A site that mixes charges of both signs with small nonpolar patches poses a chemical problem: a binder must cover the nonpolar surface without leaving charged groups buried and unpaired. Here the site lay on a putative bacterial pterin-4-alpha-carbinolamine dehydratase, and the binder was a 93-residue minibinder. All structures and effects were obtained by computation, not measured in the laboratory.

Target sequence: MATVPELEENERDQLLKDHSDWELAREGKAITRTFQFADFSEAWGFMSRVALIAESHDHHPEWFNVYAKVEITLTTHDAGAHGGLSLRDAKMARAIDRIVG

Starting binder sequence: GLPKPELLSYEVEVDVDEDDIEIDITFDYKRGGREYRLESWFSVAKDTGDVEAYFVPYLADNAEYENKEAPKELIEKARKKFKEALKETLAAQ

The predicted pose of the binder on its target:
Amino acid sequence: MATVPELEENERDQLLKDHSDWELAREGKAITRTFQFADFSEAWGFMSRVALIAESHDHHPEWFNVYAKVEITLTTHDAGAHGGLSLRDAKMARAIDRIVG
Amino acid sequence: GLPKPELLSYEVEVDVDEDDIEIDITFDYKRGGREYRLESWFSVAKDTGDVEAYFVPYLADNAEYENKEAPKELIEKARKKFKEALKETLAAQ
């Protein structure tokens, strides 16, 4: 059951243009970005800030961390009929990009 | 072409933080006997003035999005309201 609209192709293209360090994944249903930090402390600090932002947005990433590497994937489970990208993902991508500068 | 949209109501929400001004403009409109919503999200970087904008139309009653383009005249109206809201926001800062 959809609770938000899925972005159309032009909106998805705009998202990737505005947030060019992110790349399309899952055949257009997600965006992903890999972050590399100096050490685990910096990676954990980054993840902690993202977690707080995600909670305030009520929209949480899928992510993976090993030592100083963090991979973040953004997607909206209930966007459209089958999930995909939504404005929630665009807002999170912008917020995350602001954290890393 | 497509029936002209009839604007029923709108809402403007402004959120100002340290680095950005975000302006959400939501239109409720009627077209061809159905009710729709156009969500327009603008984010303005304070340091550069660069604007990021999205225009997402959907059916008002269930958020379903069935391959409909946002009405161009409502997009233009959203951009006009964005400029007005931004000007008012900057004057208040």

In the starting model, the binder's strands lay across target helices bearing Leu87, Lys91, Arg94 and Arg98, while a binder loop met the target's N-terminal segment around Pro5. Every change was made in the binder, and each mutant was compared with the baseline, the best design up to that point.

## Mutant 1: position 43

The change p.Ser43Tyr was predicted to impair binding. Ser43, on binder strand 3, had hydrogen-bonded to target Arg94 and rested against it. The tyrosine could not be placed reliably, so crowding by its ring remained only a possible explanation. Serine was retained.

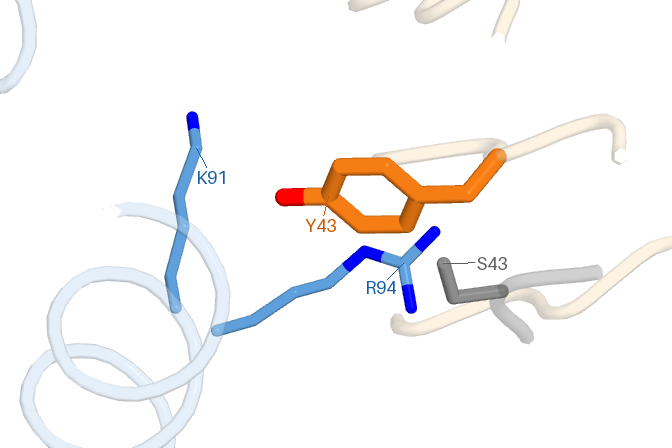
Binder p.Ser43Tyr, with the old side chain in gray, the new one in orange, and target Lys91 and Arg94 in blue. In every panel, a dashed line is a polar contact in that particular model; the text follows the consensus of the predictions, so the two can differ.

## Mutant 2: position 19

With p.Asp19Tyr, the design ranked far higher and became the baseline. The loop aspartate had no lasting target contact, whereas tyrosine hydrogen-bonded to target Arg49, lay against target Arg98 and formed a backbone hydrogen bond with it. Binder Glu18 also gained a salt bridge to Arg49, and binder Glu52 and Tyr54 made new contacts with target Arg94 and Asp18, respectively. The ring and hydroxyl probably anchored the loop by spanning Arg49 and Arg98.

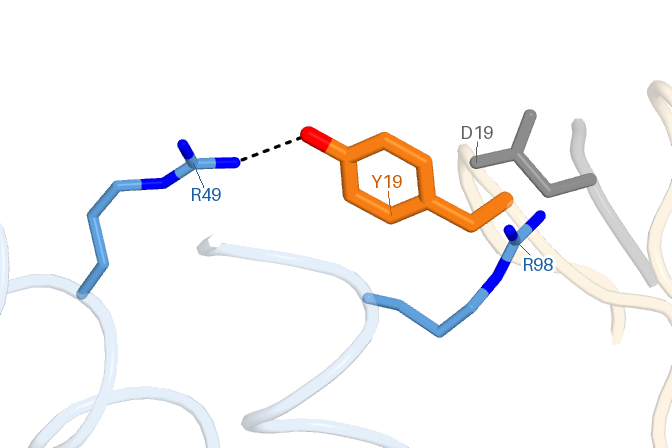
Binder p.Asp19Tyr with target Arg49 and Arg98.

## Mutant 3: position 24

The predicted effect of p.Asp24Lys was strongly negative. Asp24, on strand 2, had formed a salt bridge with target Lys91, but lysine found no stable partner and was presumably repelled. Binder Glu22 paired with Lys91 instead, while other contacts disappeared, including the bridge from binder Glu18 to target Arg49. The change was discarded.

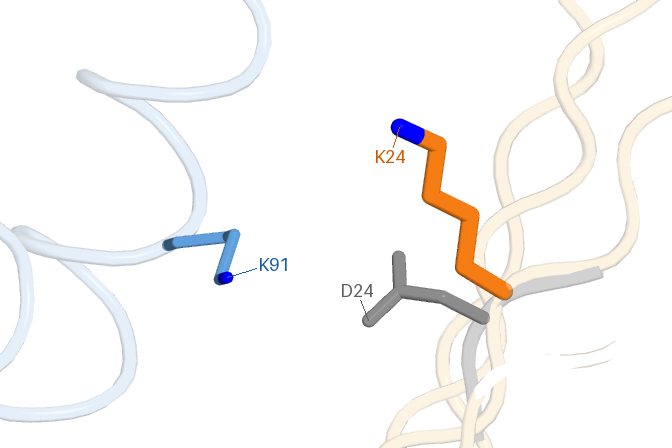
Binder p.Asp24Lys beside target Lys91.

## Mutant 4: position 45

On strand 3, p.Ala45Asp was computed to be neutral and was not kept. Alanine had only grazed target Arg94 and Arg98. Aspartate formed a salt bridge with Arg98, but binder Asp47 lost its own, suggesting that the arginine had merely exchanged partners.

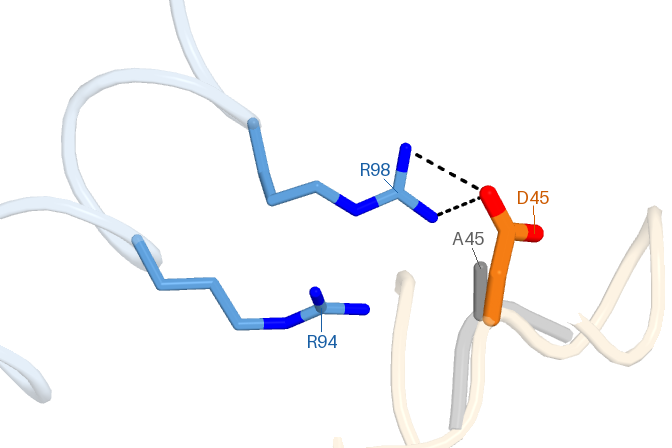
Binder p.Ala45Asp near target Arg94 and Arg98.

## Mutant 5: position 41

The p.Trp41Gln mutant ranked lower, leaving the baseline in place. From strand 3, tryptophan had covered target Leu87, Ala90, Lys91 and Arg94. Glutamine reached only Leu87 and Lys91, and binder Ser43 lost its hydrogen bond to Arg94. A broad ring probably suited this surface because lysine and arginine have nonpolar stems beneath their charged tips.

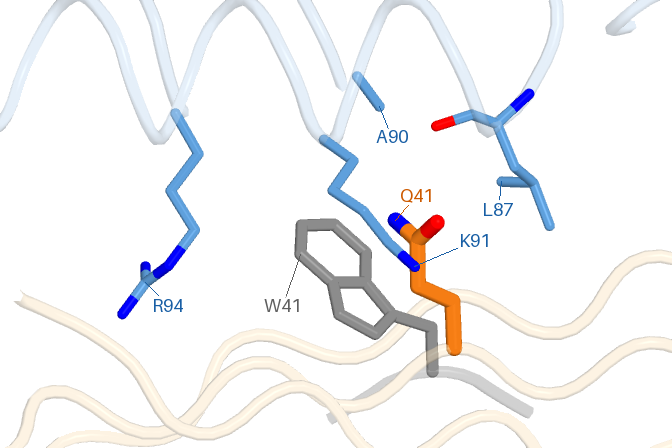
Binder p.Trp41Gln with target Leu87, Ala90, Lys91 and Arg94.

## Mutant 6: position 47

The loop change p.Asp47Glu was computed to be unfavorable and was dropped. Aspartate had formed a salt bridge with target Arg98, whereas glutamate made no persistent contact. Binder Glu18 also lost its bridge to target Arg49. Since the charge was conserved, the extra methylene probably put the carboxylate out of position.

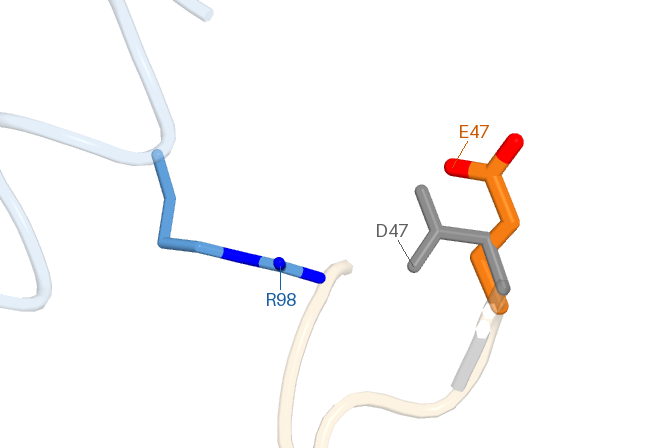
Binder p.Asp47Glu and target Arg98.

## Mutant 7: positions 53 and 66

Together, p.Ala53Ser + p.Glu66Asn were predicted to improve binding, and both entered the baseline. Position 53, on strand 4, made the same backbone hydrogen bond to target Gln14 with either residue. In the loop, Glu66 had brushed target Glu8, while asparagine had no consistent contact. Relief of charge repulsion was plausible, but the contacts did not establish a cause, and neither change was tested alone.

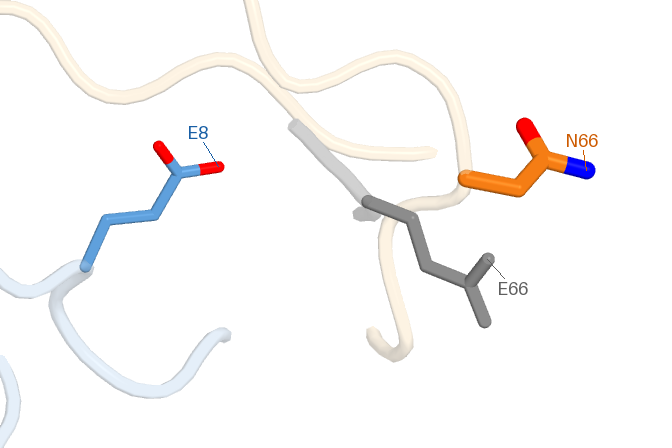
Binder p.Glu66Asn near target Glu8.

## Mutant 8: position 58

For p.Tyr58Leu, the predicted effect was large and negative, so tyrosine stayed. Both side chains met target Pro5 from strand 4. With leucine, however, binder Ala63 lost contact with target Val4 and Pro5, as did binder Glu64 with target Gly80. Tyrosine may have helped position the neighboring binder loop.

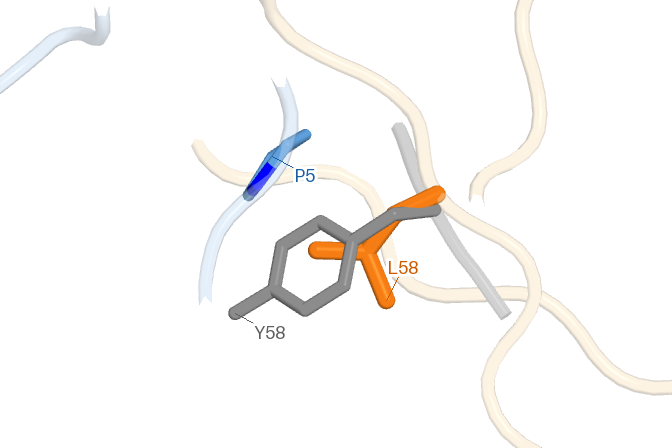
Binder p.Tyr58Leu beside target Pro5.

## Mutant 9: position 19

The reversion p.Tyr19Asp ranked far lower. Aspartate preserved the loop's backbone hydrogen bond to target Arg98, but lost the hydrogen bond to target Arg49 and the packing against target Arg98 and Ile99. A complementary charge apparently could not replace the reach and surface of tyrosine, which was retained.

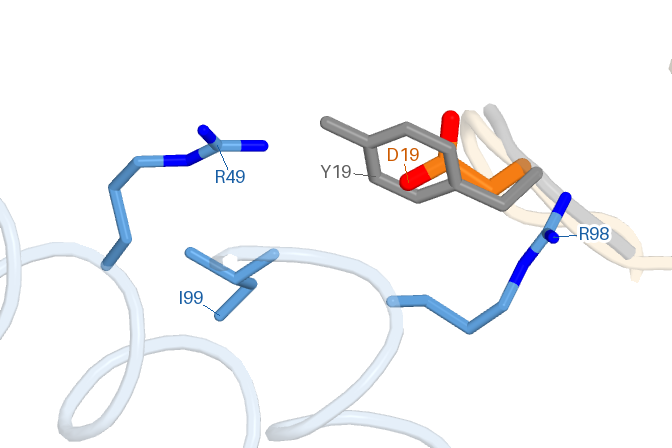
Binder p.Tyr19Asp with target Arg49, Arg98 and Ile99.

## Mutant 10: position 39

The strand 3 change p.Glu39Phe was predicted to impair binding severely and was rejected. In this baseline, glutamate only skimmed target Leu87, and phenylalanine did the same, while binder Val56 gained contact with that leucine. These contacts did not explain the penalty.

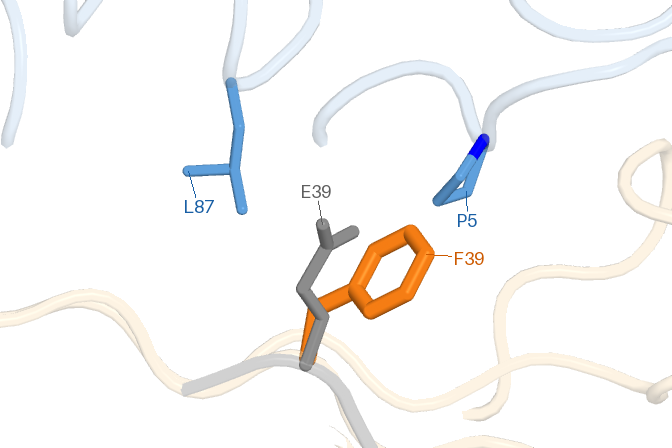
Binder p.Glu39Phe near target Pro5 and Leu87.

## Mutant 11: positions 68 and 83

Combining p.Lys68Ile + p.Lys83Leu left the ranking about level, and neither was carried forward. Loop residue Lys68 had rested on target Glu8. Isoleucine scarcely reached it, although binder Asn67 gained a backbone hydrogen bond to Glu8 that may have compensated. Position 83, in the binder's helix, had no sustained target contact in either form.

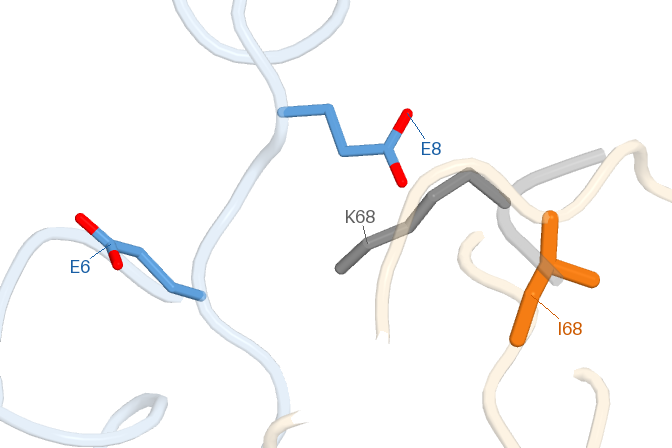
Binder p.Lys68Ile with target Glu6 and Glu8.

## Mutant 12: positions 22 and 58

The pair p.Glu22Arg + p.Tyr58His was computed to be unfavorable and was set aside. On strand 2, Glu22 had been marginally in contact with target Arg94, whereas arginine lay against target His57. Histidine preserved the contact from strand 4 to target Pro5. Either added positive charge near a basic surface or the smaller ring could have been responsible.

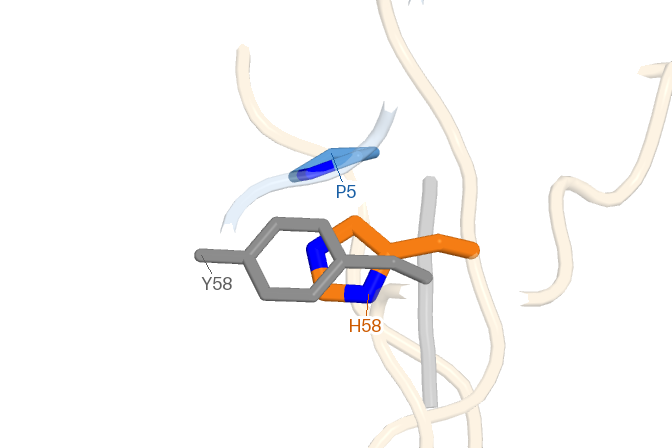
Binder p.Tyr58His and target Pro5.

## Mutant 13: positions 20 and 43

With p.Asp20Glu + p.Ser43Leu, the design ranked far lower, and the baseline stood. On strand 2, Glu20 kept the salt bridge to target Arg94 but no longer engaged target Arg98. On strand 3, Leu43 still touched Arg94 but lacked serine's hydrogen bond. Binder Tyr19 and Ser53 also lost backbone hydrogen bonds, and binder Trp41 separated from Arg94. The larger side chains may have disturbed the fit around the arginines, though their individual effects were unresolved.

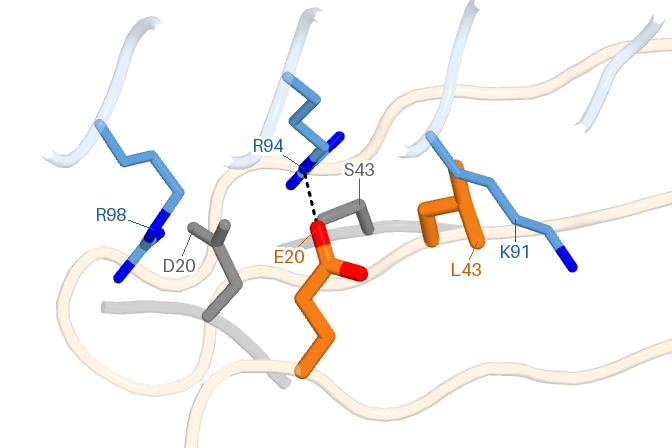
Binder p.Asp20Glu + p.Ser43Leu with target Lys91, Arg94 and Arg98.

## Mutant 14: position 65

The predicted effect of p.Tyr65Arg was positive, and it joined the baseline. This loop tyrosine had touched target Pro5 in the starting design but by now had no stable contact. Arginine lay against target Pro5 and Glu8, hydrogen-bonded to the backbone of target Glu6, and formed salt bridges with target Glu8 and Glu11. Its length and charge probably suited this acidic patch well enough to outweigh contacts lost at target Gly80, Ala81 and Ala90.

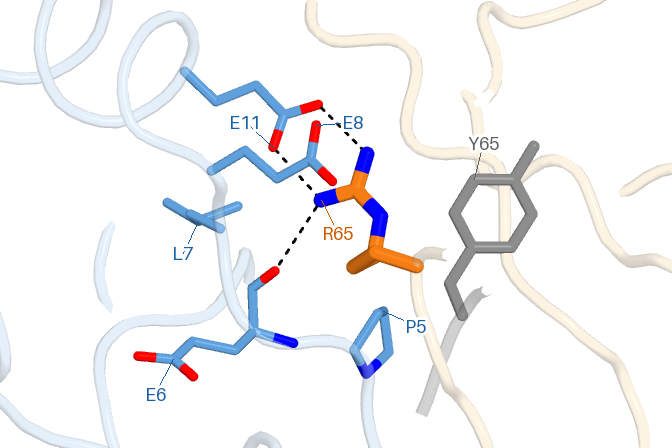
Binder p.Tyr65Arg with target Pro5, Glu6, Leu7, Glu8 and Glu11.

## Mutant 15: position 67

No appreciable effect was predicted for p.Asn67His, and it was not adopted. The loop asparagine had only brushed target Glu8, and histidine made no lasting contact, consistent with a peripheral position.

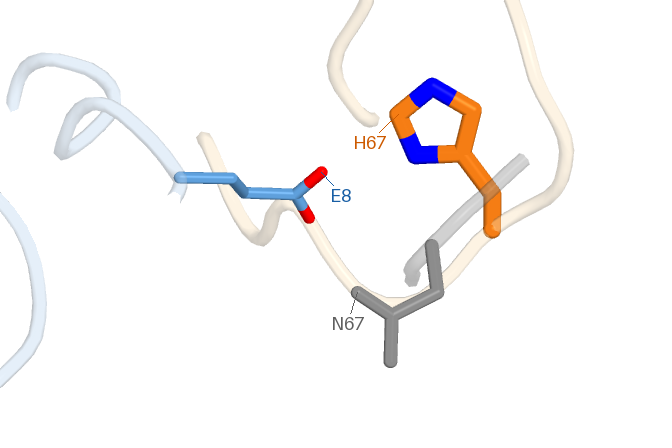
Binder p.Asn67His near target Glu8.

## Mutant 16: positions 45 and 55

The changes p.Ala45Gln + p.Phe55Ser were predicted to impair binding, and both were discarded. On strand 3, glutamine settled against target Arg98, which alanine had hardly reached, but binder Tyr19 lost its backbone hydrogen bond to that arginine and binder Asp20 its packing. On strand 4, position 55 remained at the fringe of target Glu11, while binder Tyr54 lost a hydrogen bond to the backbone of target Leu15. Either change may have unsettled its neighbors.

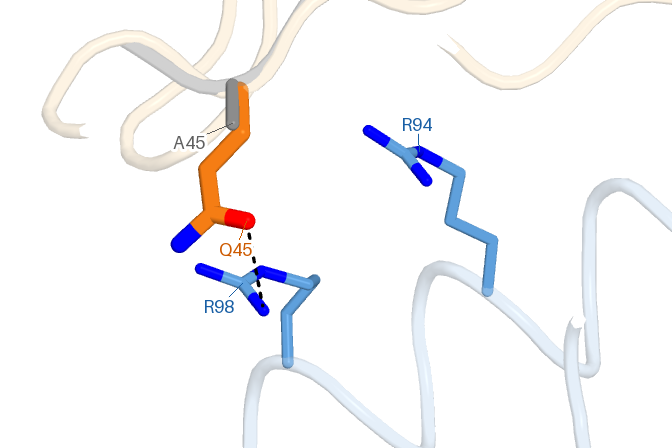
Binder p.Ala45Gln beside target Arg94 and Arg98.

## Mutant 17: position 2

The p.Leu2Glu mutant ranked about the same as the baseline and was not kept. Neither residue engaged the target from this N-terminal loop. Binder Glu39 gained contact with target Leu87 and a salt bridge to target Lys91, without a net predicted benefit.

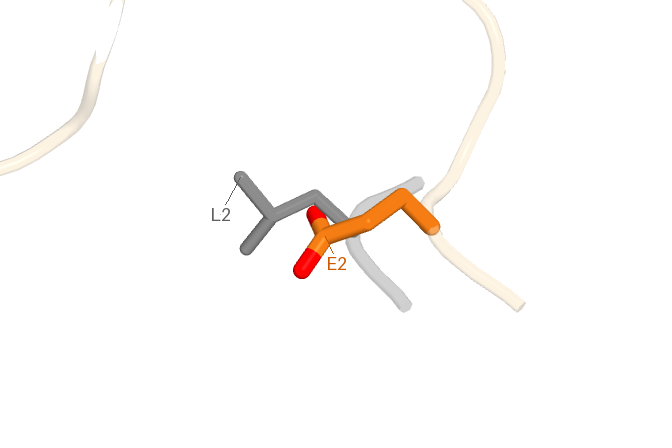
Binder p.Leu2Glu, with no target residue near enough to be drawn.

## The best design and the preferences of the site

The best design was mutant 14, which carried p.Asp19Tyr + p.Ala53Ser + p.Tyr65Arg + p.Glu66Asn. It ranked far higher than the start, and its interface was predicted with confidence.

Final binder sequence: GLPKPELLSYEVEVDVDEYDIEIDITFDYKRGGREYRLESWFSVAKDTGDVESYFVPYLADNAERNNKEAPKELIEKARKKFKEALKETLAAQ

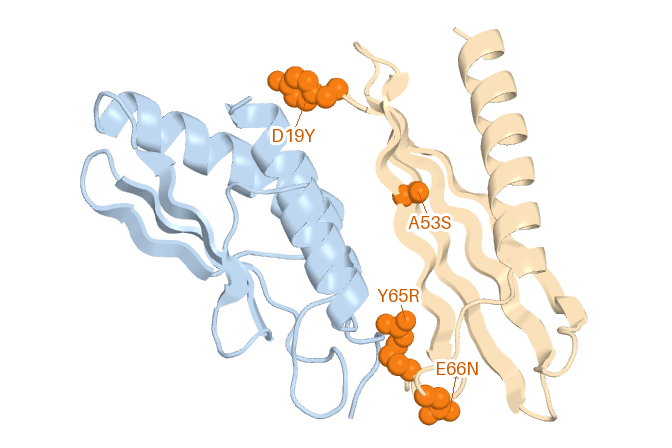
The final complex, with the target in pale blue, the binder in pale orange, and side chains differing from the start as orange spheres.

The predictions favored charges matched to each part of the site. On the basic face, binder Asp20, Asp24 and Asp47 supplied short acidic side chains for target Lys91, Arg94 and Arg98, supported by the small hydroxyl side chain of binder Ser43. At the acidic patch of target Glu8 and Glu11, they favored a long, positive Arg65 in the binder. Binder Ser53 and Asn66 were supported only as a pair.

Aromatic residues were favored at binder Tyr19, between target Arg49 and Arg98, at binder Trp41, over target Ala90, Lys91 and Arg94, and at binder Tyr58, against target Pro5. Binder Glu52 and Tyr54 also made extensive modelled contacts but were never varied.

The predictions argued against reversing the charge at binder position 24, lengthening the acid at 47, placing tyrosine at 43 or phenylalanine at 39, and exchanging the rings at 19, 41 or 58 for smaller side chains. New contacts from binder position 45 to target Arg98 came with the loss of existing ones and no predicted gain, so the models favored leaving that arginine's established partners undisturbed.